# Antibody design against the ATP synthase epsilon chain

The target was the ATP synthase epsilon chain from a Deltaproteobacteria bacterium.

Target sequence: MKIEIVTPYQNIASDEAEEIYAVGPKGEFGVLPGHAHYVTPLAIGRLYYKKGGKRHAFVVEGGFLEVFEEKALVMADHVERAEELDAAKSRQELDKLEKQLGQGNLEAEQYEQLQRHRLKEQARLQAASEL

Starting antibody Fv, numbered sequentially along each chain: VH: DVQLQESGPSLVKPSQTLSLTCSVTGDSISLGSWSWIRKFPGNRLEYMGYVKSSGSTNYNPSLKSRISITRDTSKNQYYLDLNSVTTEDTATYYCANSDGVYWGQGTLVTVSA VL: DIVLTQSPATLSVTPGNSVSLSCRASQSVILLVHWYQQKSHESPRLLIKYASMLQSGIPSRFRGRGRGTRFRLSINSVETEDFGMYFCQQSYSIPPTFGGGTKLEIK

Predicted structure:
Amino acid sequence: MKIEIVTPYQNIASDEAEEIYAVGPKGEFGVLPGHAHYVTPLAIGRLYYKKGGKRHAFVVEGGFLEVFEEKALVMADHVERAEELDAAKSRQELDKLEKQLGQGNLEAEQYEQLQRHRLKEQARLQAASEL
Amino acid sequence: DVQLQESGPSLVKPSQTLSLTCSVTGDSISLGSWSWIRKFPGNRLEYMGYVKSSGSTNYNPSLKSRISITRDTSKNQYYLDLNSVTTEDTATYYCANSDGVYWGQGTLVTVSA
Amino acid sequence: DIVLTQSPATLSVTPGNSVSLSCRASQSVILLVHWYQQKSHESPRLLIKYASMLQSGIPSRFRGRGRGTRFRLSINSVETEDFGMYFCQQSYSIPPTFGGGTKLEIK
């Protein structure tokens, strides 16, 4: 099936995919060829697809996945390619964030911002491990 | 809450470099993608380019030889440099996050001898 | 570059009436058209992403539709705050491009 990964500012990828995996509201899910038409929201997380035994991984923030007529369209707010990620830096950031979140003296808005940042860094580590 | 603010000169002479700063508060510029867009007299909008969360850039091909977008993550600022300007570069310049949700107020730059 | 042609260039309307603004792409952009409003002396405001996805805080009287080369923005029962410029923008191909705009003005 075809996959297209786009943002409001760039077409990130256009390729053939055997299997597609992403994170939705209920957790990770897979899309295989032959699925009926559907649309699902995406959570912050790793999205990857398989082609010829190789995994192509991305970090996706926000948006939707539409599957129609053997085409998958990922319409995200923000996308990062695994090849552009620095796993060591993300590990360092995650350690800092976990320390900050564990201190217990945060306002609700600060707590939510730090949790979203932690989710992004976790997704970055997951995507980078696919290289 | 995310806020963007453009700063820089309002008047630039032809053949000089137009340099603008976008100051960002409420979000880290290392976590998103950040754009420059300009609006010419007559209401024509042009997407100039952006810098990704990785630090790499993507430019409008029509500007590729003249444009540079850089950032300083320690100051949470990103920058536009447009070389060799002409009067046709007179426009209101906006910084924005790349998905278009947050915009600066815009700054008018006039290129005139 | 992908050219977006907006029509009409100017649309005069009495508040309470409904309007529809057109955006046509020179080639298919699938769903990758976004709509902005810009009032005098203000920055652009994102109304709709991906042809039909209404943004948070935007009134439900705004509706987008389209796929391929033809897109429309509808405003049901125009209010006085809606007057200003409307732009479509494509993000399918580099560079992203904007339409020439439609000015919505009071009749």

All structures and binding effects described here were computed, not measured.

## Step 1: Heavy-chain Y50R

Arginine replaced heavy-chain Y50, a CDR-H2 residue that lay against target Y9 and Q10 and hydrogen-bonded to Q10. The variant ranked worse than the starting design, which remained the current lead. It could not be placed reliably on the target. A flexible, charged side chain was probably a poor substitute for a flat ring beside target Y9.

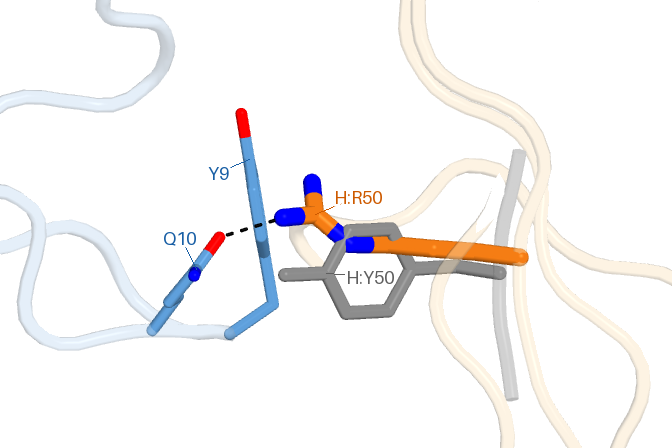
Heavy-chain Y50R beside target Y9 and Q10, with the old side chain in gray, the new one in orange and target residues in blue. Only one of the repeated predictions is pictured each time, with dashes for its possible hydrogen bonds; a bond that most other predictions lack is treated as absent in the text.

## Step 2: Heavy-chain S98Y

In CDR-H3, heavy-chain S98 rested against target Y9. With tyrosine there, the design scored below the current lead. No dependable binding arrangement emerged, and one plausible explanation is that the space beside target Y9 could not hold another ring.

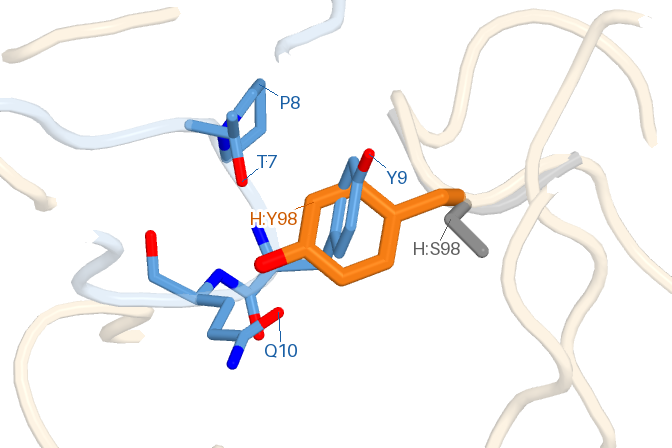
Heavy-chain S98Y, laid onto the earlier design's pose, with target T7, P8, Y9 and Q10.

## Step 3: Heavy-chain G32S

Heavy-chain G32, in CDR-H1, only grazed target H78. Changing it to serine was predicted to strengthen binding, and the variant became the current lead. The serine made just glancing contact with target H78, R116 and K120, too little to explain the gain. Replacing a flexible glycine may have steadied the loop.

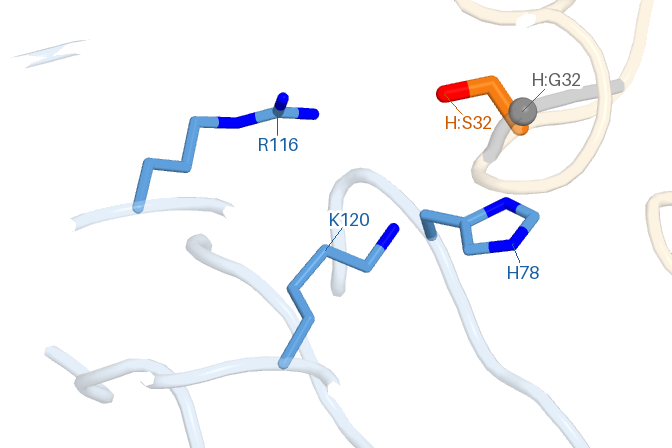
Heavy-chain G32S near target H78, R116 and K120.

## Step 4: Heavy-chain S53M

This mutation put methionine in place of heavy-chain S53, a CDR-H2 residue hydrogen-bonded to target E80. It ranked worse and was dropped. Methionine lay against target H78, E80 and K120 but could not supply the hydrogen bond. Bonds from the heavy-chain S30 backbone to target R124 and from light-chain Y50 to the target V6 backbone also vanished. This polar patch seemed to suit a small hydroxyl better than added hydrophobic bulk.

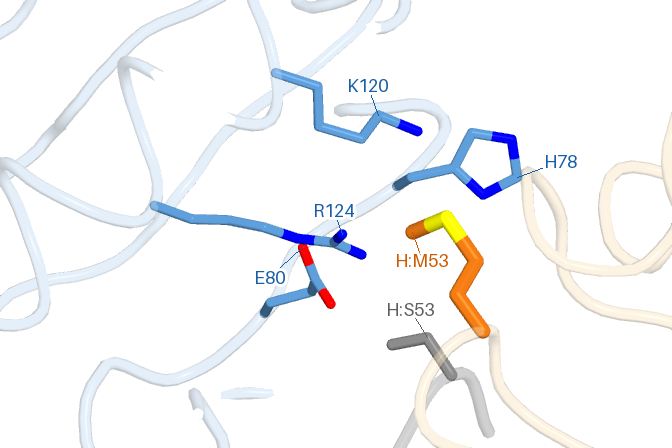
Heavy-chain S53M with target H78, E80, K120 and R124.

## Step 5: Heavy-chain D99S

Heavy-chain D99, in CDR-H3, touched target P8 and held its negative charge close to target D77. The serine variant scored above the current lead and replaced it. Serine sat against target D77, while light-chain K49 lost its contact with target P8 and light-chain S91 its hydrogen bond to that residue's backbone. Relief of the repulsion between carboxylates probably outweighed those losses.

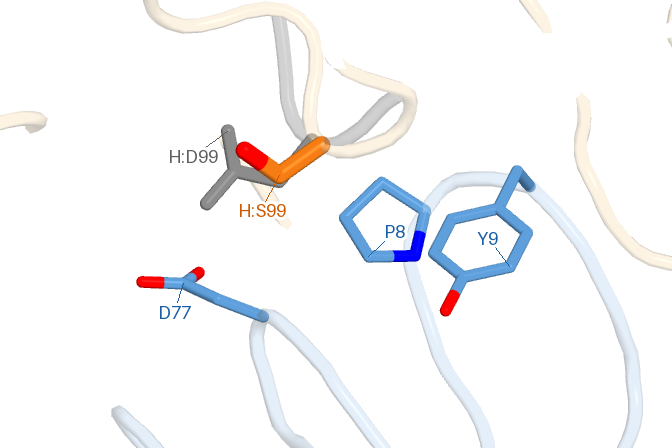
Heavy-chain D99S beside target P8, Y9 and D77.

## Step 6: Heavy-chain N58G

Glycine was tried at heavy-chain N58, a CDR-H2 residue that merely brushed target Q10. The ranking hardly moved, so asparagine stayed. Glycine made no lasting contact. Heavy-chain K52 gained a hydrogen bond to target Q10, while light-chain Y50 lost its contacts with target V6 and T7. The asparagine side chain apparently contributed little.

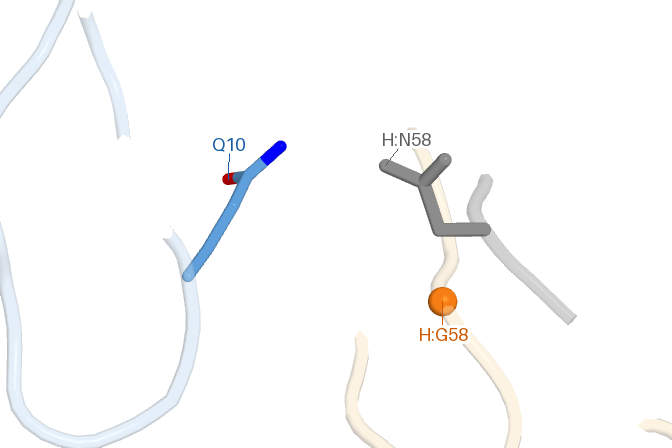
Heavy-chain N58G near target Q10.

## Step 7: Heavy-chain S30D

Heavy-chain S30, in CDR-H1, hydrogen-bonded to target R124 through its backbone. An aspartate there scored level with the current lead and was not kept. The backbone bond survived, and the new carboxylate formed a salt bridge with target K89. Surface salt bridges often yield little because both charges are already well solvated, which may have applied here.

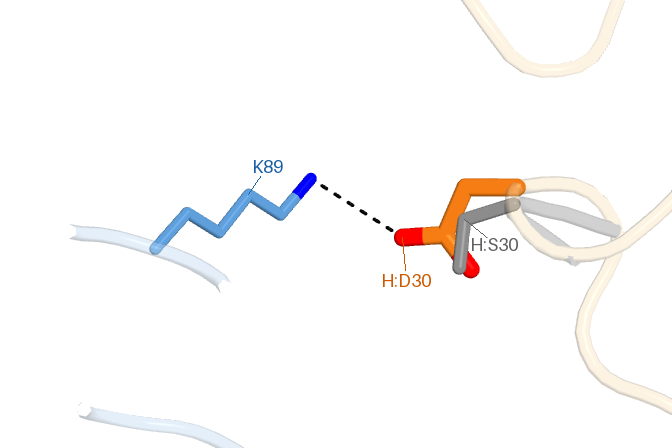
Heavy-chain S30D with target K89.

## Step 8: Light-chain Y50R

Light-chain Y50, in CDR-L2, covered target V6, T7, P8 and M75 and hydrogen-bonded to the backbone of target V6 and A76. Substituting arginine was predicted to weaken binding greatly, and the current lead stood. The modelled complex had no trustworthy arrangement. Arginine can donate hydrogen bonds, but it probably could not reproduce the ring's fit on this largely nonpolar patch.

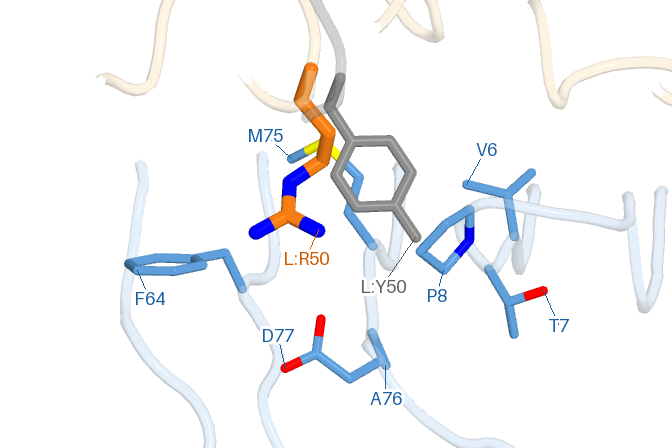
Light-chain Y50R with target V6, T7, P8, F64, M75, A76 and D77.

## Step 9: Heavy-chain S98A

Heavy-chain S98, still against target Y9, was this time changed to alanine. The two designs ranked about equally, and serine was retained. Alanine kept the same contact. Nearby, heavy-chain S33 switched its hydrogen bonding from target Y9 to H78, and the heavy-chain L31 backbone lost its bond to target H78. Together with the tyrosine result, this suggested that small size mattered more here than the hydroxyl.

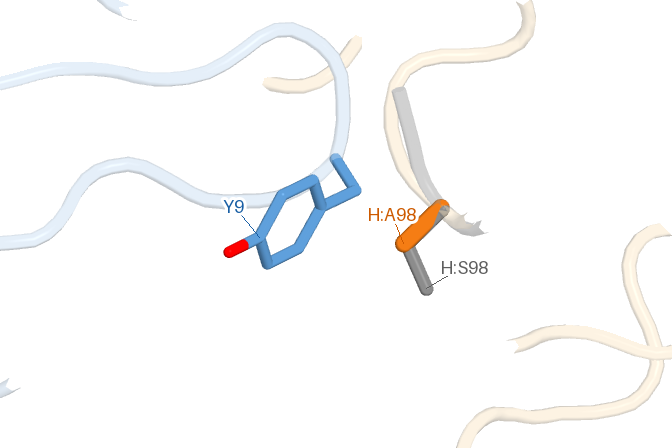
Heavy-chain S98A beside target Y9.

## Step 10: Light-chain I94Q

Light-chain I94, in CDR-L3, had no persistent contact with the target. The glutamine variant ranked better and became the current lead. Its amide hydrogen-bonded to the backbone of target Y9, although heavy-chain S33 lost its bond to target Y9 and heavy-chain Y50 no longer lay against target Q10. The gain likely came from exchanging an idle hydrophobic side chain for a polar one able to reach the target loop.

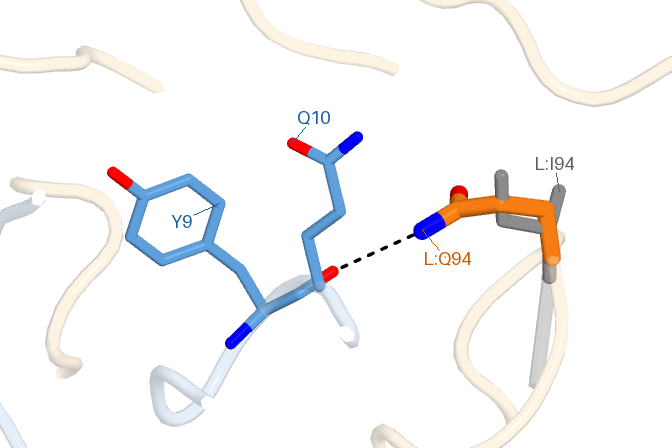
Light-chain I94Q near target Y9 and Q10.

## Step 11: Light-chain S91G

Also in CDR-L3, light-chain S91 hydrogen-bonded to the target T7 backbone and touched target P8 and Y9. Glycine left predicted binding essentially unchanged, and the current lead stayed. The glycine backbone bonded directly to that of target P8 and Q10. Light-chain Y92 met target N11, light-chain P96 met target Y9, and light-chain R67 regained a salt bridge with target E66. Losing the serine's contacts, plus the heavy-chain Y50 bond to target Q10, may have cancelled these gains.

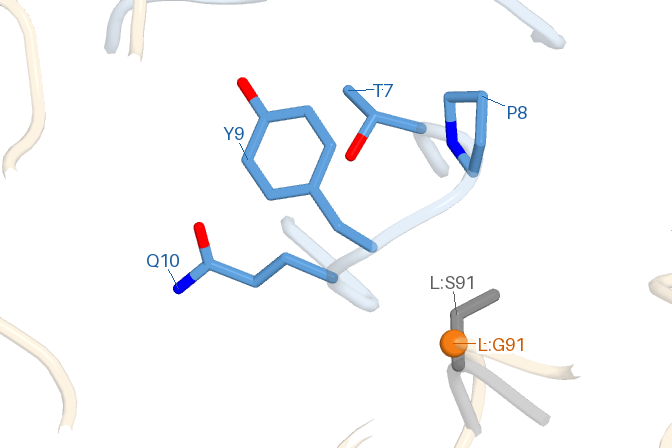
Light-chain S91G with target T7, P8, Y9 and Q10.

## Step 12: Light-chain L31K + S91G

Here light-chain S91G, removing the same serine contacts, was paired with lysine at light-chain L31, a CDR-L1 residue resting on target L73. The pair scored on a par with the current lead and was set aside. Lysine formed a salt bridge with target E66 and lay along target L73 and M75, while glycine bonded backbone to backbone with target Q10. Light-chain Y92 also gained a hydrogen bond to target E4. The added contacts did not explain the flat result.

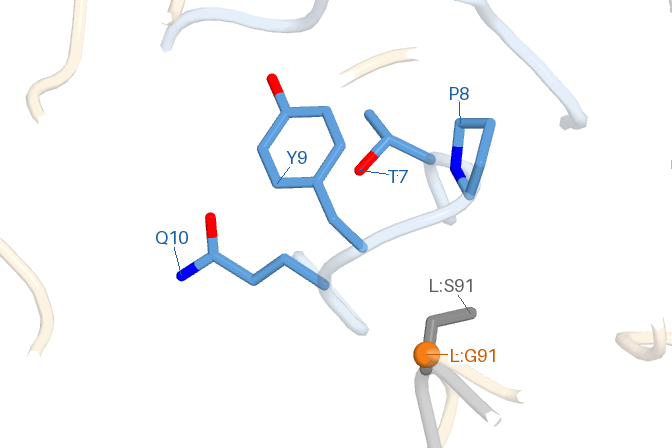
Light-chain S91G, one mutation of the pair, with target T7, P8, Y9 and Q10.

## Step 13: Heavy-chain S32F + S99L

Both serines introduced earlier gave way to large hydrophobic residues. Heavy-chain S32 had been skimming target H78, and heavy-chain S99 had sat against target D77. The variant ranked far worse and was discarded. Phenylalanine reached target E61, and leucine touched target P8 and D77. Hydrogen bonds to the target backbone shifted: light-chain H34 and S91 gained bonds to P8, while light-chain Q89 lost its bond to P8 and light-chain S91 its bond to T7. Crowding or nonpolar bulk against carboxylates may have been responsible, but neither mutation was tested alone.

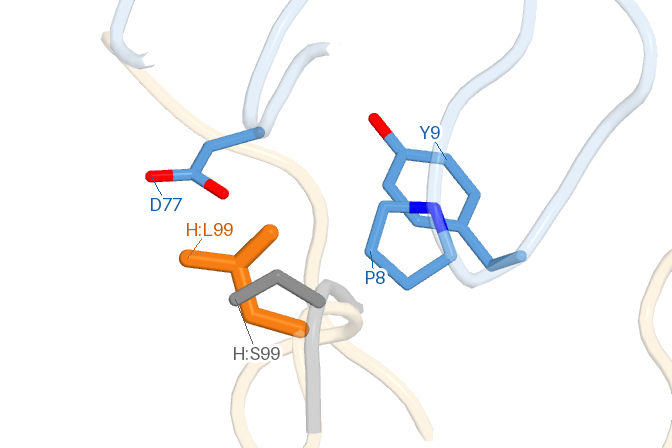
Heavy-chain S99L, one mutation of the pair, with target P8, Y9 and D77.

## Step 14: Light-chain Y50N

Asparagine replaced light-chain Y50, which still spanned target V6, T7, P8 and M75 and bonded to the backbone of target V6 and A76. The design scored far below the current lead, so tyrosine stayed. Again no reliable complex was obtained. With both a long and a short polar replacement faring badly, the site probably depended on the broad ring and the placement of its hydroxyl.

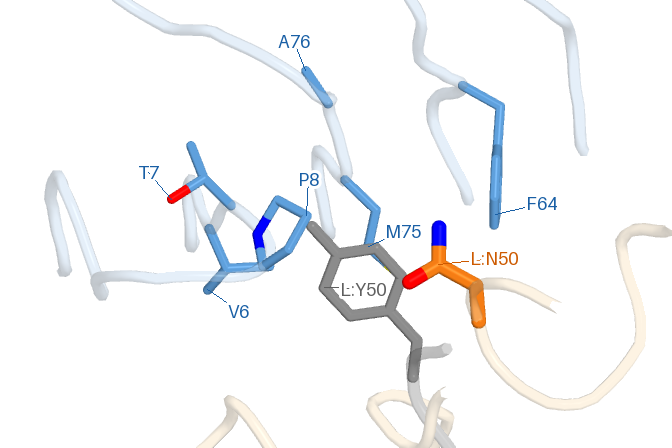
Light-chain Y50N with target V6, T7, P8, F64, M75 and A76.

## Step 15: Light-chain L32A + S91G

Light-chain L32, in CDR-L1, leaned on target V6, and light-chain S91 contacted target T7, P8 and Y9. Shrinking them to alanine and glycine was predicted to strengthen binding, making this the current lead. Alanine had no stable contact, while glycine bonded to the backbone of target P8 and Q10. Light-chain I30, Y50 and R67 gained contacts with target L73, A76 and E66, respectively, and the heavy-chain L31 backbone lost its bond to target H78.

Because light-chain S91G alone had been neutral, the gain appeared to require light-chain L32A, though perhaps only in combination. Removing bulk may have let the light chain settle closer.

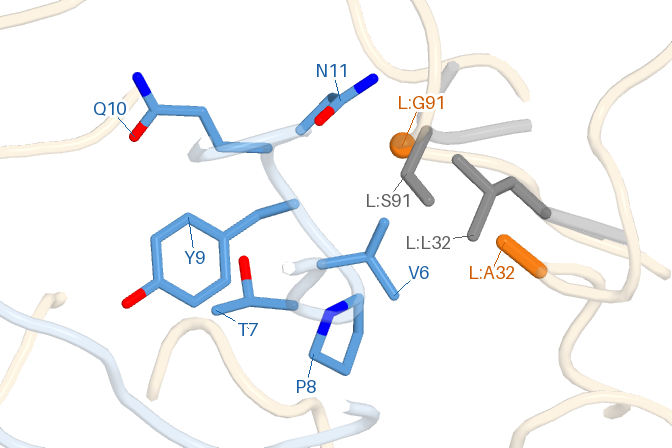
Light-chain L32A + S91G with target V6, T7, P8, Y9, Q10 and N11.

## Step 16: Heavy-chain L31E

Heavy-chain L31, in CDR-H1, lay against H117 and K120 on a target helix, with its backbone bonded to K120. Glutamate ranked worse and was not adopted. It hydrogen-bonded to target H117 and formed a salt bridge with target R124, but also approached the negative target E121. The heavy-chain D27 salt bridge to target R116 and the heavy-chain S30 backbone bond to target R124 disappeared. Repulsion and those losses likely outweighed the new pairing.

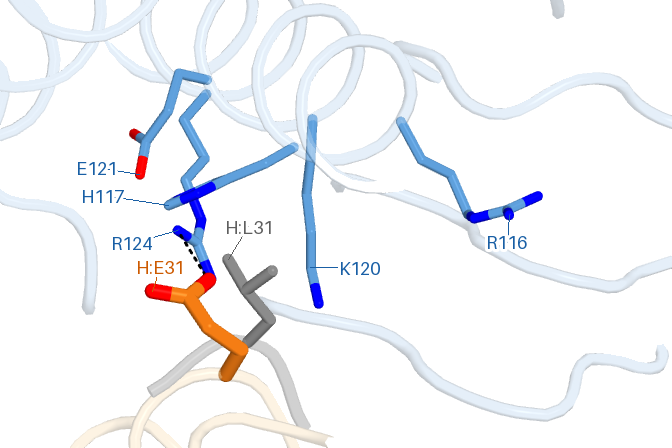
Heavy-chain L31E with target R116, H117, K120, E121 and R124.

## Step 17: Light-chain L31K

Light-chain L31, now touching both target L73 and M75, was changed to lysine on its own. Predicted binding stayed about the same, and leucine was kept. Lysine formed a salt bridge with target E66 and retained target L73 but let go of M75. As in step 12, the added charge pair brought no net benefit, perhaps because light-chain R67 already engaged target E66.

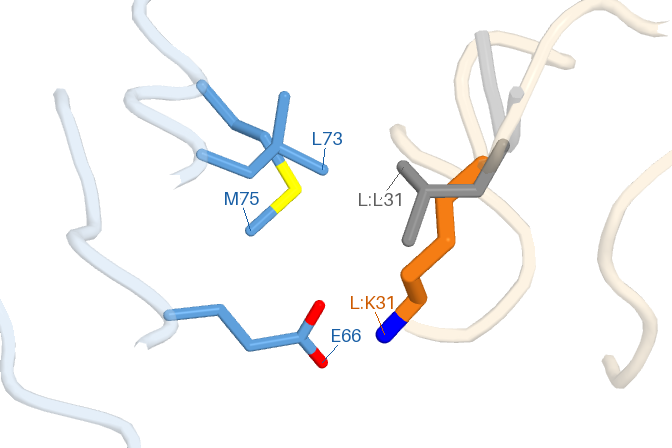
Light-chain L31K with target E66, L73 and M75.

## What this target wants from a binder

The best design came from step 15 and carried heavy-chain G32S + D99S and light-chain L32A + S91G + I94Q. It ranked far better than the start, and its interface was predicted with confidence.

Final sequence: VH: DVQLQESGPSLVKPSQTLSLTCSVTGDSISLSSWSWIRKFPGNRLEYMGYVKSSGSTNYNPSLKSRISITRDTSKNQYYLDLNSVTTEDTATYYCANSSGVYWGQGTLVTVSA VL: DIVLTQSPATLSVTPGNSVSLSCRASQSVILAVHWYQQKSHESPRLLIKYASMLQSGIPSRFRGRGRGTRFRLSINSVETEDFGMYFCQQGYSQPPTFGGGTKLEIK

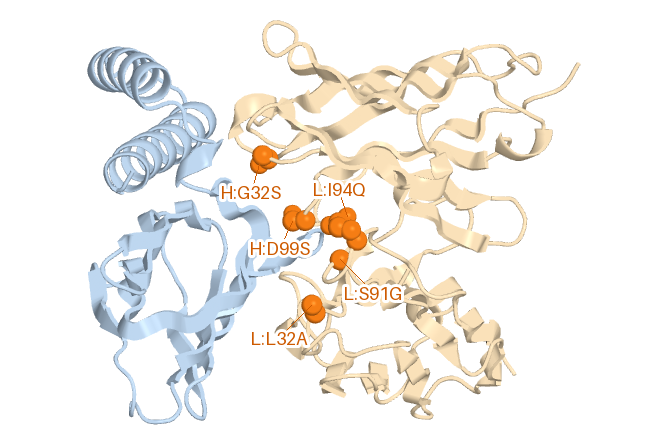
The whole final complex, with the target in pale blue, the binder in pale orange and side chains that differ from the start as orange spheres.

The predictions favored a close fit around the target's P8 and Y9 loop and the neighboring strands. Tyrosine was preferred at light-chain 50, covering target V6, T7, P8, M75 and A76, and at heavy-chain 50, against target Y9. Around those rings, the models favored small residues: serine or alanine at heavy-chain 98, uncharged serine at heavy-chain 99 beside target D77, and light-chain A32 together with G91. Light-chain Q94 and G91 supplied hydrogen bonds to the target backbone.

Farther out, the preferred residues were serine at heavy-chain 32, a small hydroxyl at heavy-chain 53 for target E80, and leucine at heavy-chain 31 against the target helix. Salt bridges from heavy-chain D27 and K52 to target R116 and E84, and from light-chain K49 and R67 to target D77 and E66, were present but never tested by mutating those residues.

The predictions argued against replacing either position-50 tyrosine, adding bulk at heavy-chain 53 or 98, enlarging heavy-chain 32 and 99 together, and placing negative charge near target D77 or E121. Extra salt bridges to target K89 or E66 brought no predicted advantage.